The binder covers a patch of Streptomyces pyridoxamine 5'-phosphate oxidase where a helix runs into a short loop of glycine, proline and alanine, next to strands rich in arginine. The loop offers backbone and small nonpolar surfaces, while the long, charged side chains around it can make salt bridges or lie against aromatic rings. Every structure and every effect on binding described here is computed, not measured.

The target sequence is: MSPDHPQLTAAARGFLALPRTATLTTLRPDGTPHVAPVRFTFDASTGLARVATRAGARKARNVSAGGPAARVALCQADGFRWITLEGRASVEGDPVRLKEAVRRYTARYGAAPPAPPDLAVIEIAVDRVLSLNV

The binder is a nanobody of 117 residues, starting as: QWQLVESGGGLVQAGGSLRLSCTASGFTLSTYDMGWYRQTAGNEREWVAFITRSGSTSYADSVKGRFTISRDNAKNTVYLQMNSLKPEDTAVYYCAAVDRYGYKSSWGQGTPVTVSS

Modelled complex:
């Protein structure tokens, strides 16, 4: 049986622990790409990446419109070093999931994320990792 | 050649029901996840319902409790039973197959549904 999610080396986990912005690529309903800078967290034990956002934001609407089949790519780069996390994504508004996303965001970035009334989290079940110089 | 053909749309009064069909030719649905999507005039296409190859289902909030997706692998067909229809459900409905890598099939012609008040 294949593992539920990719395993990362210690070097890769260390790189992803740096509190940097990344780019998130989502697909519009017509299949064209949308790319935006995001803050994110990654849980190596579950393979889950999280992006706090407004439910009405373009990236969130792109994921919602795709339903359970929506795929996204999240790339963190620093000079010539980079990692891209790919997987199926969903937009979650459940209070328990939001609380977890806020906790992880706060730990990584040192401050809570903005909390608009339509706060949501894009959850990414990472199933593929691409990298260079990491 | 791979095709998905949607059928079963039409004009129905609010509160009514319709069953849409999505039949595959040129390939076997049993190994694909399947989804229903819809597009209203002037808006982007949106997801409606999803069924995995193992039979697990999920629904957009706007249709939960009113719509049911099902599959009949022997007939190479996926259905969308739409009950308690509202004027807001007026749209062209499309199905799509999703492979093991998450890639979705090309859109077909769709089947139009009009719900009158």
């Amino acid at each position: 049986m294949s593992p539920d999610h990719p395993q990362l080396t210690a070097a890769a986990r260390g790189f992803l622990a740096l509190p940097r912005t990344a780019t998130l690529t989502t697909l519009r309903p017509d299949g064209t790409p949308h790319v935006a800078p995001v803050r994110f967290t990654f849980d190596a034990s579950t393979g889950l990446a999280r992006v706090a956002t407004r439910a009405g934001a373009r990236k969130a609407r792109n994921v919602s419109a795709g339903g359970p089949a929506a795929r996204v790519a999240l790339c963190q780069a620093d000079g010539f070093r980079w990692i891209t996390l790919e997987g199926r994504a969903s937009v979650e508004g459940d209070p328990v999931r939001l609380k977890e996303a806020v906790r992880r965001y706060t730990a990584r970035y040192g401050a809570a994320p903005p909390a608009p009334p339509d706060l949501a989290v894009i959850e990414i079940a990472v199933d593929r990792v691409l990298s260079l110089n990491v | 050649q791979w095709q998905l053909v949607e059928s079963g749309g039409g004009l129905v009064q609010a509160g009514g029901s319709l069953r849409l069909s999505c039949t595959a030719s040129g390939f076997t649905l049993s190994t694909y996840d399947m989804g229903w999507y819809r597009q209203t005039a002037g808006n982007e296409r949106e997801w409606v319902a999803f069924i995995t190859r193992s039979g697990s289902t999920s629904y957009a909030d706007s249709v939960k409790g009113r719509f049911t997706i099902s599959r009949d692998n022997a007939k190479n067909t996926v259905y969308l039973q739409m009950n308690s229809l509202k004027p807001e459900d007026t749209a062209v409905y499309y199905c799509a197959a999703v492979d093991r890598y998450g890639y979705k099939s090309s859109w077909g012609q769709g089947t139009p549904v009009t719900v009158s008040s």

Numbering runs sequentially along each chain and follows no antibody scheme. Each step changes the parent, meaning the best design so far. The first parent has no reliably predicted position on the target.

## Step 1: D33K, F50V and S58Y

The variant with D33K, F50V and S58Y is predicted to be a worse binder than the parent. It reverses a charge in CDR1 and, in CDR2, removes one aromatic ring and adds another. Neither design docks convincingly, so there are no contacts to compare, and the loss cannot be assigned to any one change. The starting design stays.

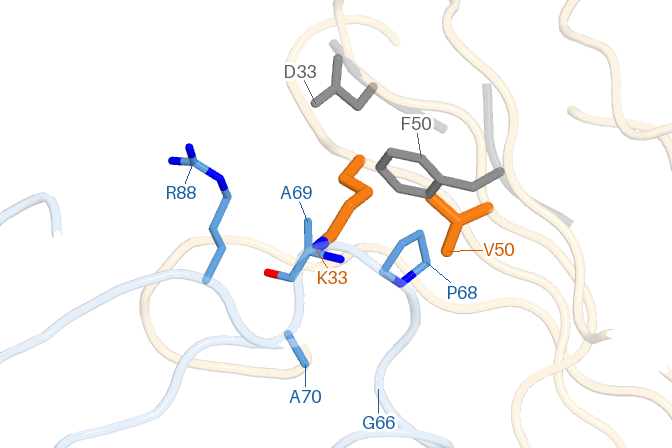
D33K and F50V near target Pro68, Ala69 and Arg88, with old side chains in gray, new ones in orange and target residues in blue. Only one of the repeated predictions is pictured each time, with dashes for its possible hydrogen bonds; the description keeps to bonds found in a majority of the models.

## Step 2: G102T

The G102T variant's modelled grip on the target is looser than before. Threonine puts a branched side chain on a flexible point of CDR3 and narrows the shapes the loop can take. With both placements uncertain, we cannot tell whether that is the cause. The change is dropped.

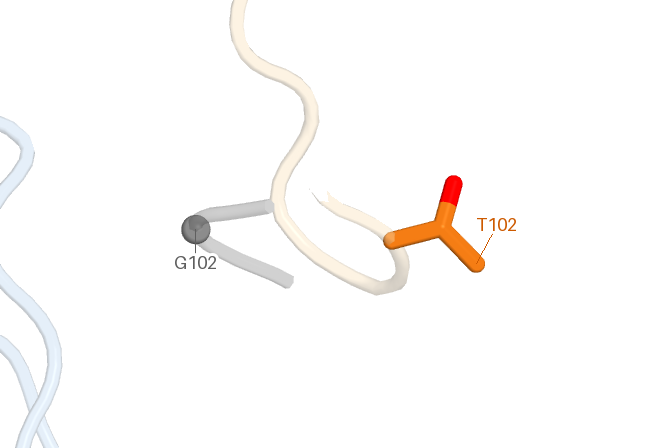
G102T, with the old binder laid onto the new pose and no target residue close enough to draw.

## Step 3: S58D, R100E and Y101N

The variant with S58D, R100E and Y101N shows poorer predicted binding. CDR2 and CDR3 both become more negative, and CDR3 trades a ring for a small amide. Acids might seem a natural match for an arginine-rich surface, but this combination still yields no dependable pose, and it is set aside.

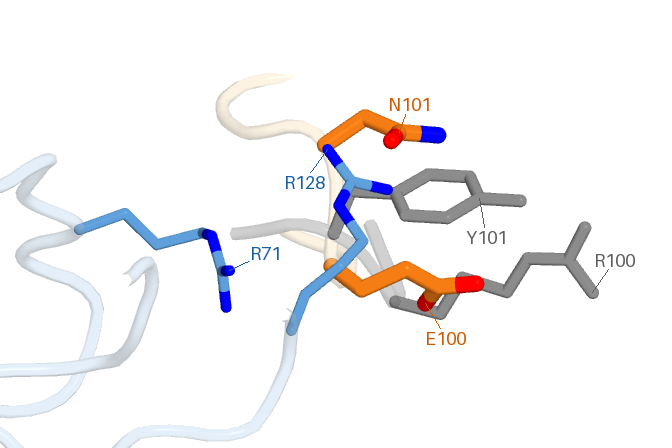
Y101N and R100E beside target Arg71 and Arg128, with the old binder laid onto the new pose.

## Step 4: S54D

With S54D applied, binding is expected to be reduced. A small hydroxyl side chain in CDR2 gives way to a carboxylate. The binder's position is unresolved with either residue, so no contact accounts for the decline. Ser54 stays.

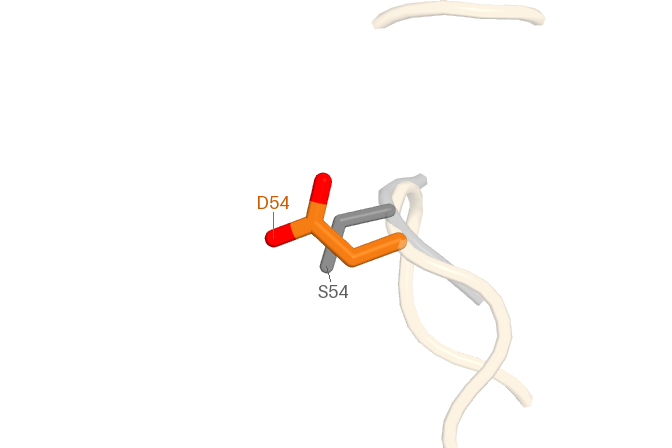
S54D, with no target residue near enough to be shown.

## Step 5: F50L

Carrying F50L, the binder is predicted to bind worse than the parent. Leucine keeps this CDR2 position hydrophobic but lacks the flat face of phenylalanine. Neither model is firm enough to show what that face might touch, and the starting design remains the parent.

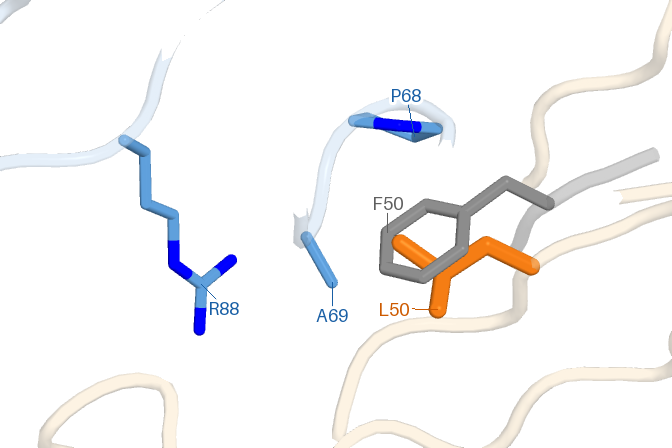
F50L with target Pro68, Ala69 and Arg88.

## Step 6: D99S

In silico, D99S should raise affinity for the target. The binder now takes a well-defined pose, in which Ser99 of CDR3 has a backbone hydrogen bond with target Arg88. Binder Tyr101 lies against target Arg71 and Arg128, and binder Val98 against target Ala69.

Removing an acid near an arginine runs against simple charge matching. Perhaps aspartate is costly to shield from water here, or bends CDR3 away from a shape that fits. Ser99 is carried forward in the new parent.

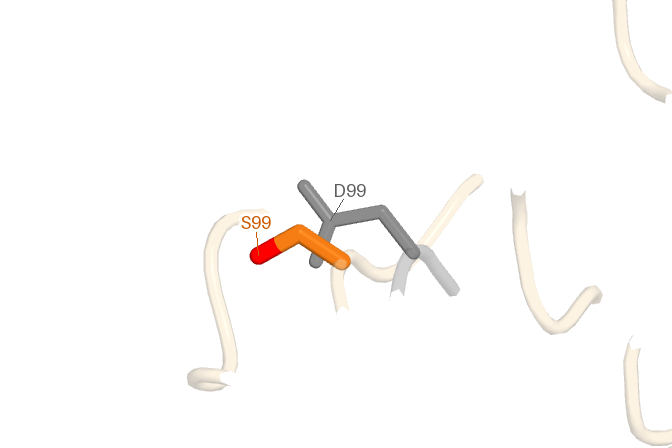
D99S, with no target residue within drawing range.

## Step 7: S54D

On the Ser99 parent, the S54D variant is predicted to be about as good a binder as before. Neither serine nor aspartate at this CDR2 position keeps a contact with the target, which plausibly explains why the added charge matters so little in this pose. The parent is unchanged.

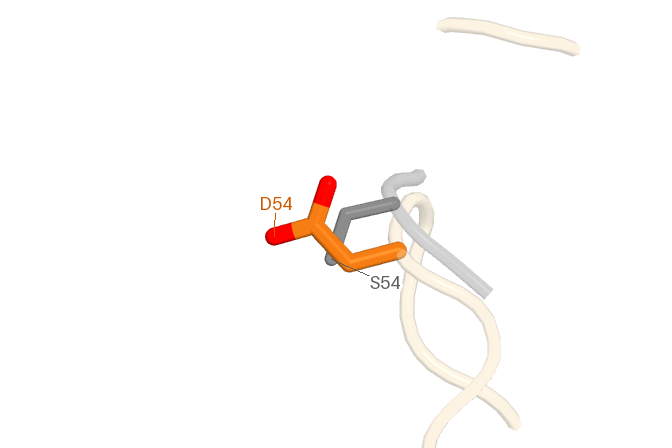
S54D in close-up, without any target residue close enough to include.

## Step 8: S99D, Y101G and K104P

With S99D, Y101G and K104P, the computed grip is far looser than before. The defined pose disappears, and with it the backbone bond from binder Ser99 to target Arg88 and the packing of binder Tyr101 against target Arg71 and Arg128. Binder Lys104 has no lasting contact to lose, though proline could distort CDR3. The return of Asp99 is a suspect, given step 6, but the changes are not separated here. None is kept.

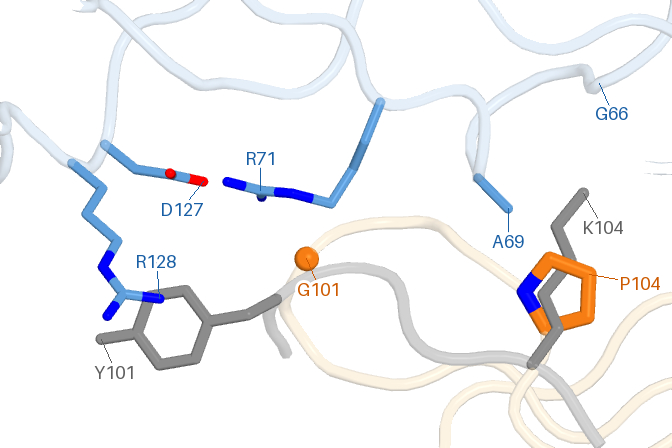
Y101G and K104P near target Ala69, Arg71, Asp127 and Arg128, with the variant laid onto the parent's pose.

## Step 9: S54D, S58K and V98H

The variant with S54D, S58K and V98H shows far better predicted binding. In CDR2, Ser58 only grazes target Pro68, whereas Lys58 rests against it, probably because its long methylene chain reaches the proline ring. In CDR3, His98 sits against target Ala69, as valine does in the parent. Binder position 54 still holds no contact.

Since S54D alone is neutral in step 7, the lysine and histidine are the likelier contributors, but this step cannot divide the credit. All three changes pass into the new parent.

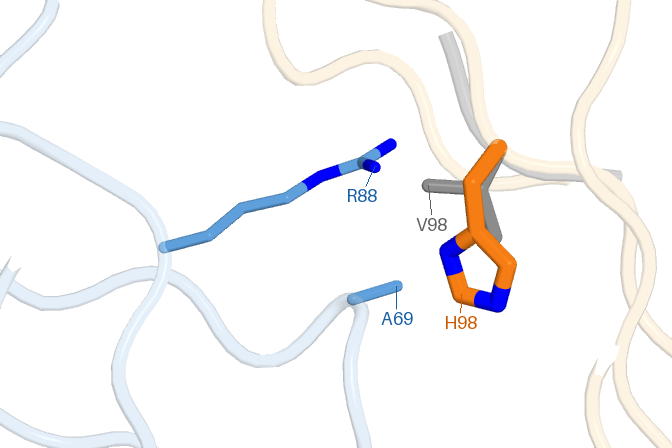
V98H with target Ala69 and Arg88.

## Step 10: G102E

With G102E applied, modelled binding is reduced. Binder Gly102 brushes target Arg71, but the glutamate finds no stable partner, despite the chance of a salt bridge. The rest of CDR3 shifts: Arg100 gains packing with target Asp127 and Tyr101 with target Arg128, while Ser99 loses its backbone bond to target Arg88. The new arrangement seems not to repay the cost, and Gly102 stays.

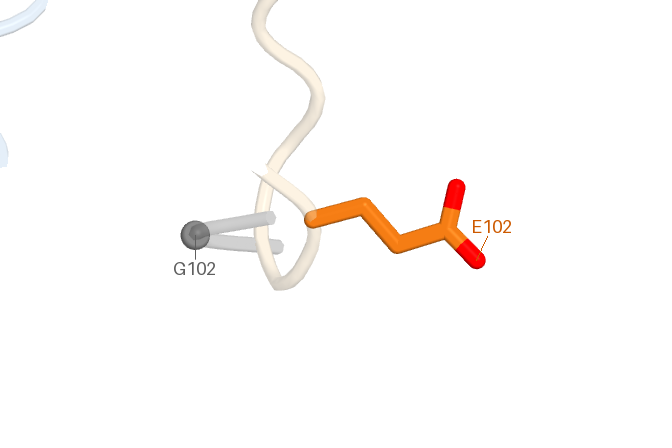
G102E, with the old binder superposed on the new pose and no target residue near enough to draw.

## Step 11: F50L

Carrying F50L, the binder is expected to bind far worse than the present parent. Here Phe50 of CDR2 covers target Pro68 and Ala69, and with leucine the model no longer settles on a pose. Aromatic faces stack well against proline, so the likely lesson is that this loop needs a broad, flat partner and that hydrophobicity alone is insufficient. Phe50 is retained.

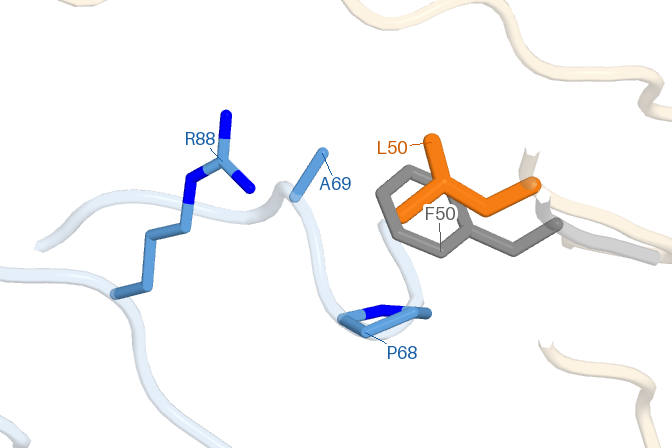
F50L beside target Pro68, Ala69 and Arg88.

## Step 12: F50E, S99D and G102V

In silico, F50E, S99D and G102V together should lower affinity greatly. The parent's packing of Phe50 on target Pro68 and Ala69, its Ser99 bond to target Arg88 and its faint Gly102 contact with target Arg71 give way to an uncertain placement. A carboxylate is a poor match for a nonpolar loop, and Asp99 is already disfavored, so either could be responsible. The valine cannot be judged in this company, and the parent stands.

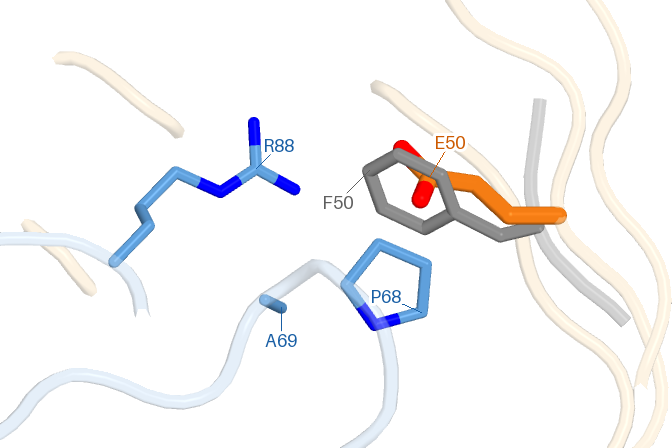
F50E with target Pro68, Ala69 and Arg88.

## Step 13: G102T

The G102T variant is predicted to be a better binder than this parent. Threonine gives up glycine's light touch on target Arg71 and makes no lasting contact itself, but its neighbor Tyr103 now lies against target Arg71 and Arg128. Meanwhile binder Ser99 loses its backbone bond to target Arg88, and binder Arg100 comes close to that same positive charge.

The gain therefore looks indirect. Threonine may shape CDR3 so that the tyrosine ring meets the arginines, a contact that glutamate at 102 does not produce. The same change is unfavorable in step 2, so its value depends on the surrounding sequence. Thr102 joins the parent.

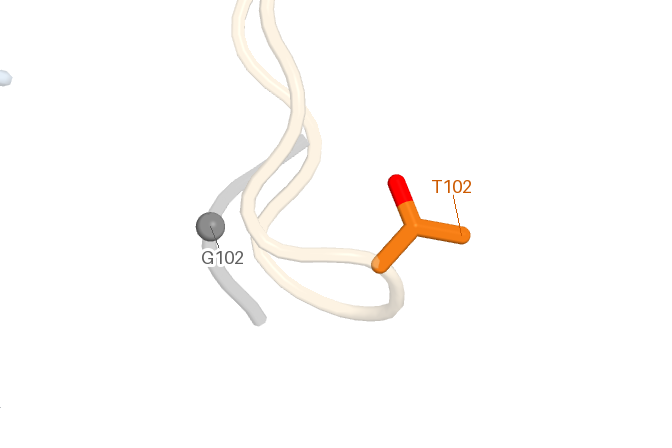
G102T, with the old binder overlaid on the new pose and no target residue in drawing range.

## Step 14: F50M

The F50M variant's predicted grip is looser than before. Methionine still reaches target Pro68 but loses the contact that phenylalanine makes with Ala69. Its flexible chain may adapt better than branched leucine, which loses the pose altogether, yet it apparently covers less of the loop than a ring does. Phe50 stays.

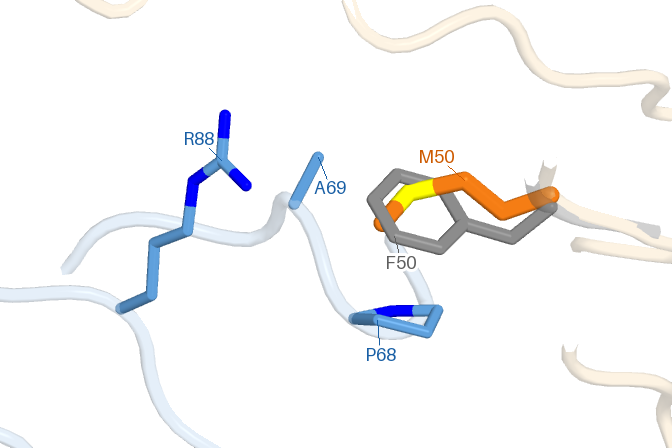
F50M near target Pro68, Ala69 and Arg88.

## Step 15: H98V

The H98V variant shows far poorer computed binding. Both residues pack against target Ala69, so the local contact does not explain the difference. Further along CDR3, Tyr103 leaves target Arg71 and Arg128. Binder Arg100 moves away from target Arg88 and gains a backbone hydrogen bond with target Arg71, and binder Tyr101 meets target Arg128, but these evidently do not compensate.

This reversal isolates His98 as important in the present parent, perhaps because it supports the loop shape that presents Tyr103. The histidine is kept.

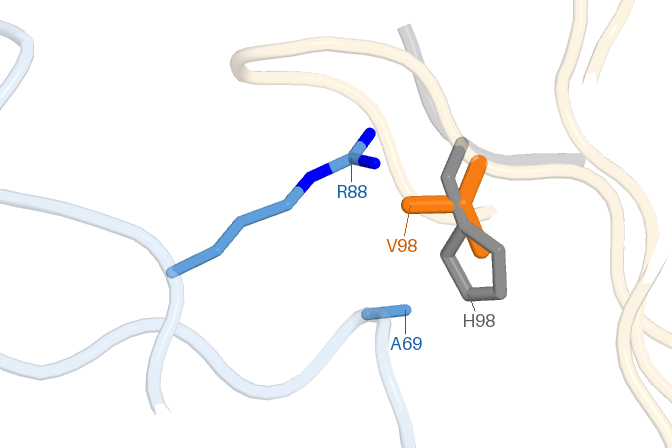
H98V with target Ala69 and Arg88.

## Step 16: T52E, D54S and H98V

With T52E, D54S and H98V applied, binding is expected to be much reduced. Binder positions 52 and 54 have no persistent contact before or after, and Val98 still touches target Ala69. Binder Tyr103 again loses target Arg71 and Arg128. Binder Arg100 leaves target Arg88 and packs against Asp127, but binder Arg53 approaches Arg88 instead, exchanging one like-charge pairing for another. H98V alone produces a large loss, so little can be concluded about the CDR2 changes. The parent is retained.

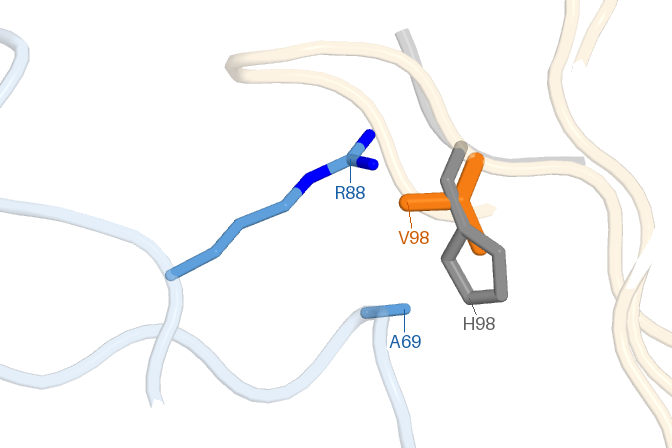
H98V in this combined variant, beside target Ala69 and Arg88.

## Step 17: K58S, H98V and S99D

Carrying K58S, H98V and S99D, the binder is predicted to bind far worse than the parent. No trustworthy pose remains, where the parent has Lys58 against target Pro68 and His98 against target Ala69. Ser99 has no regular contact in this parent, so any harm from aspartate may act through loop shape. The individual shares are unknown, though Thr102 evidently cannot hold the interface once these starting residues return. The changes are discarded.

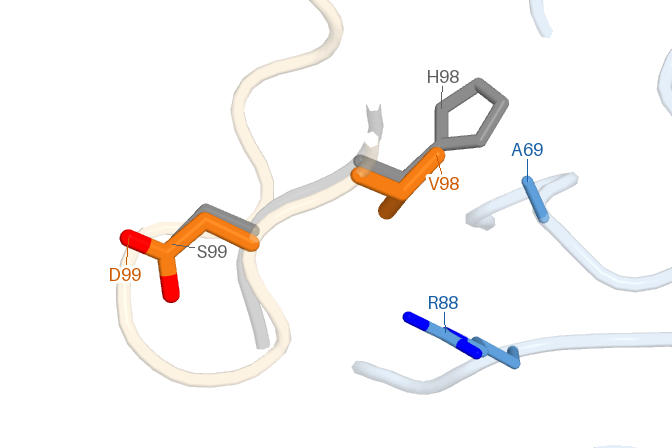
H98V and S99D with target Ala69 and Arg88.

## The resulting design

The best design comes from step 13 and carries S54D, S58K, V98H, D99S and G102T. It is predicted to bind far better than the start, with a confidently modelled interface.

Its sequence is: QWQLVESGGGLVQAGGSLRLSCTASGFTLSTYDMGWYRQTAGNEREWVAFITRDGSTKYADSVKGRFTISRDNAKNTVYLQMNSLKPEDTAVYYCAAHSRYTYKSSWGQGTPVTVSS

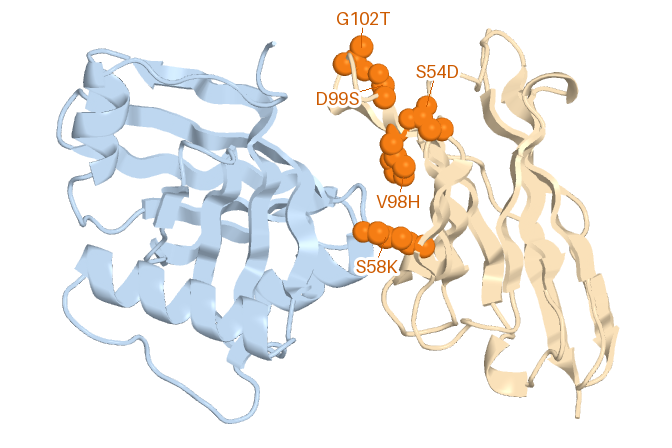
The whole final complex, with the target in pale blue, the binder in pale orange and the side chains that differ from the start as orange spheres.

## What this target wants

The predictions favor a binder that closes around the target loop from Gly67 to Ala69. That means an aromatic ring at binder position 50 spanning Pro68 and Ala69, and histidine at 98 against Ala69. Lysine at 58 adds packing on Pro68, though it is never tested alone.

The framework contributes too. Binder Trp47 lies on target Gly67 and Pro68 and shares a backbone hydrogen bond with Ala65, binder Tyr37 bonds to the backbone of target Gly66, and binder Glu44 touches target Pro29 and forms a salt bridge with Arg58. In CDR1, Asp33 pairs with target Arg88. These roles rest on the final model, as no single change probes them.

Against target Arg71 and Arg128, the models favor the ring of binder Tyr103, apparently presented by a CDR3 with His98, a small neutral Ser99 and, in that setting, Thr102. Position 54 seems tolerant of serine or aspartate once the binder is docked.

The predictions argue against leucine or methionine at 50, valine at 98, glutamate at 102 and aspartate at 99, which never appears in a well-placed design. Although this surface is rich in arginine, no acid added on its own improves predicted binding. The models favor aromatic packing and a suitably shaped CDR3 over extra negative charge.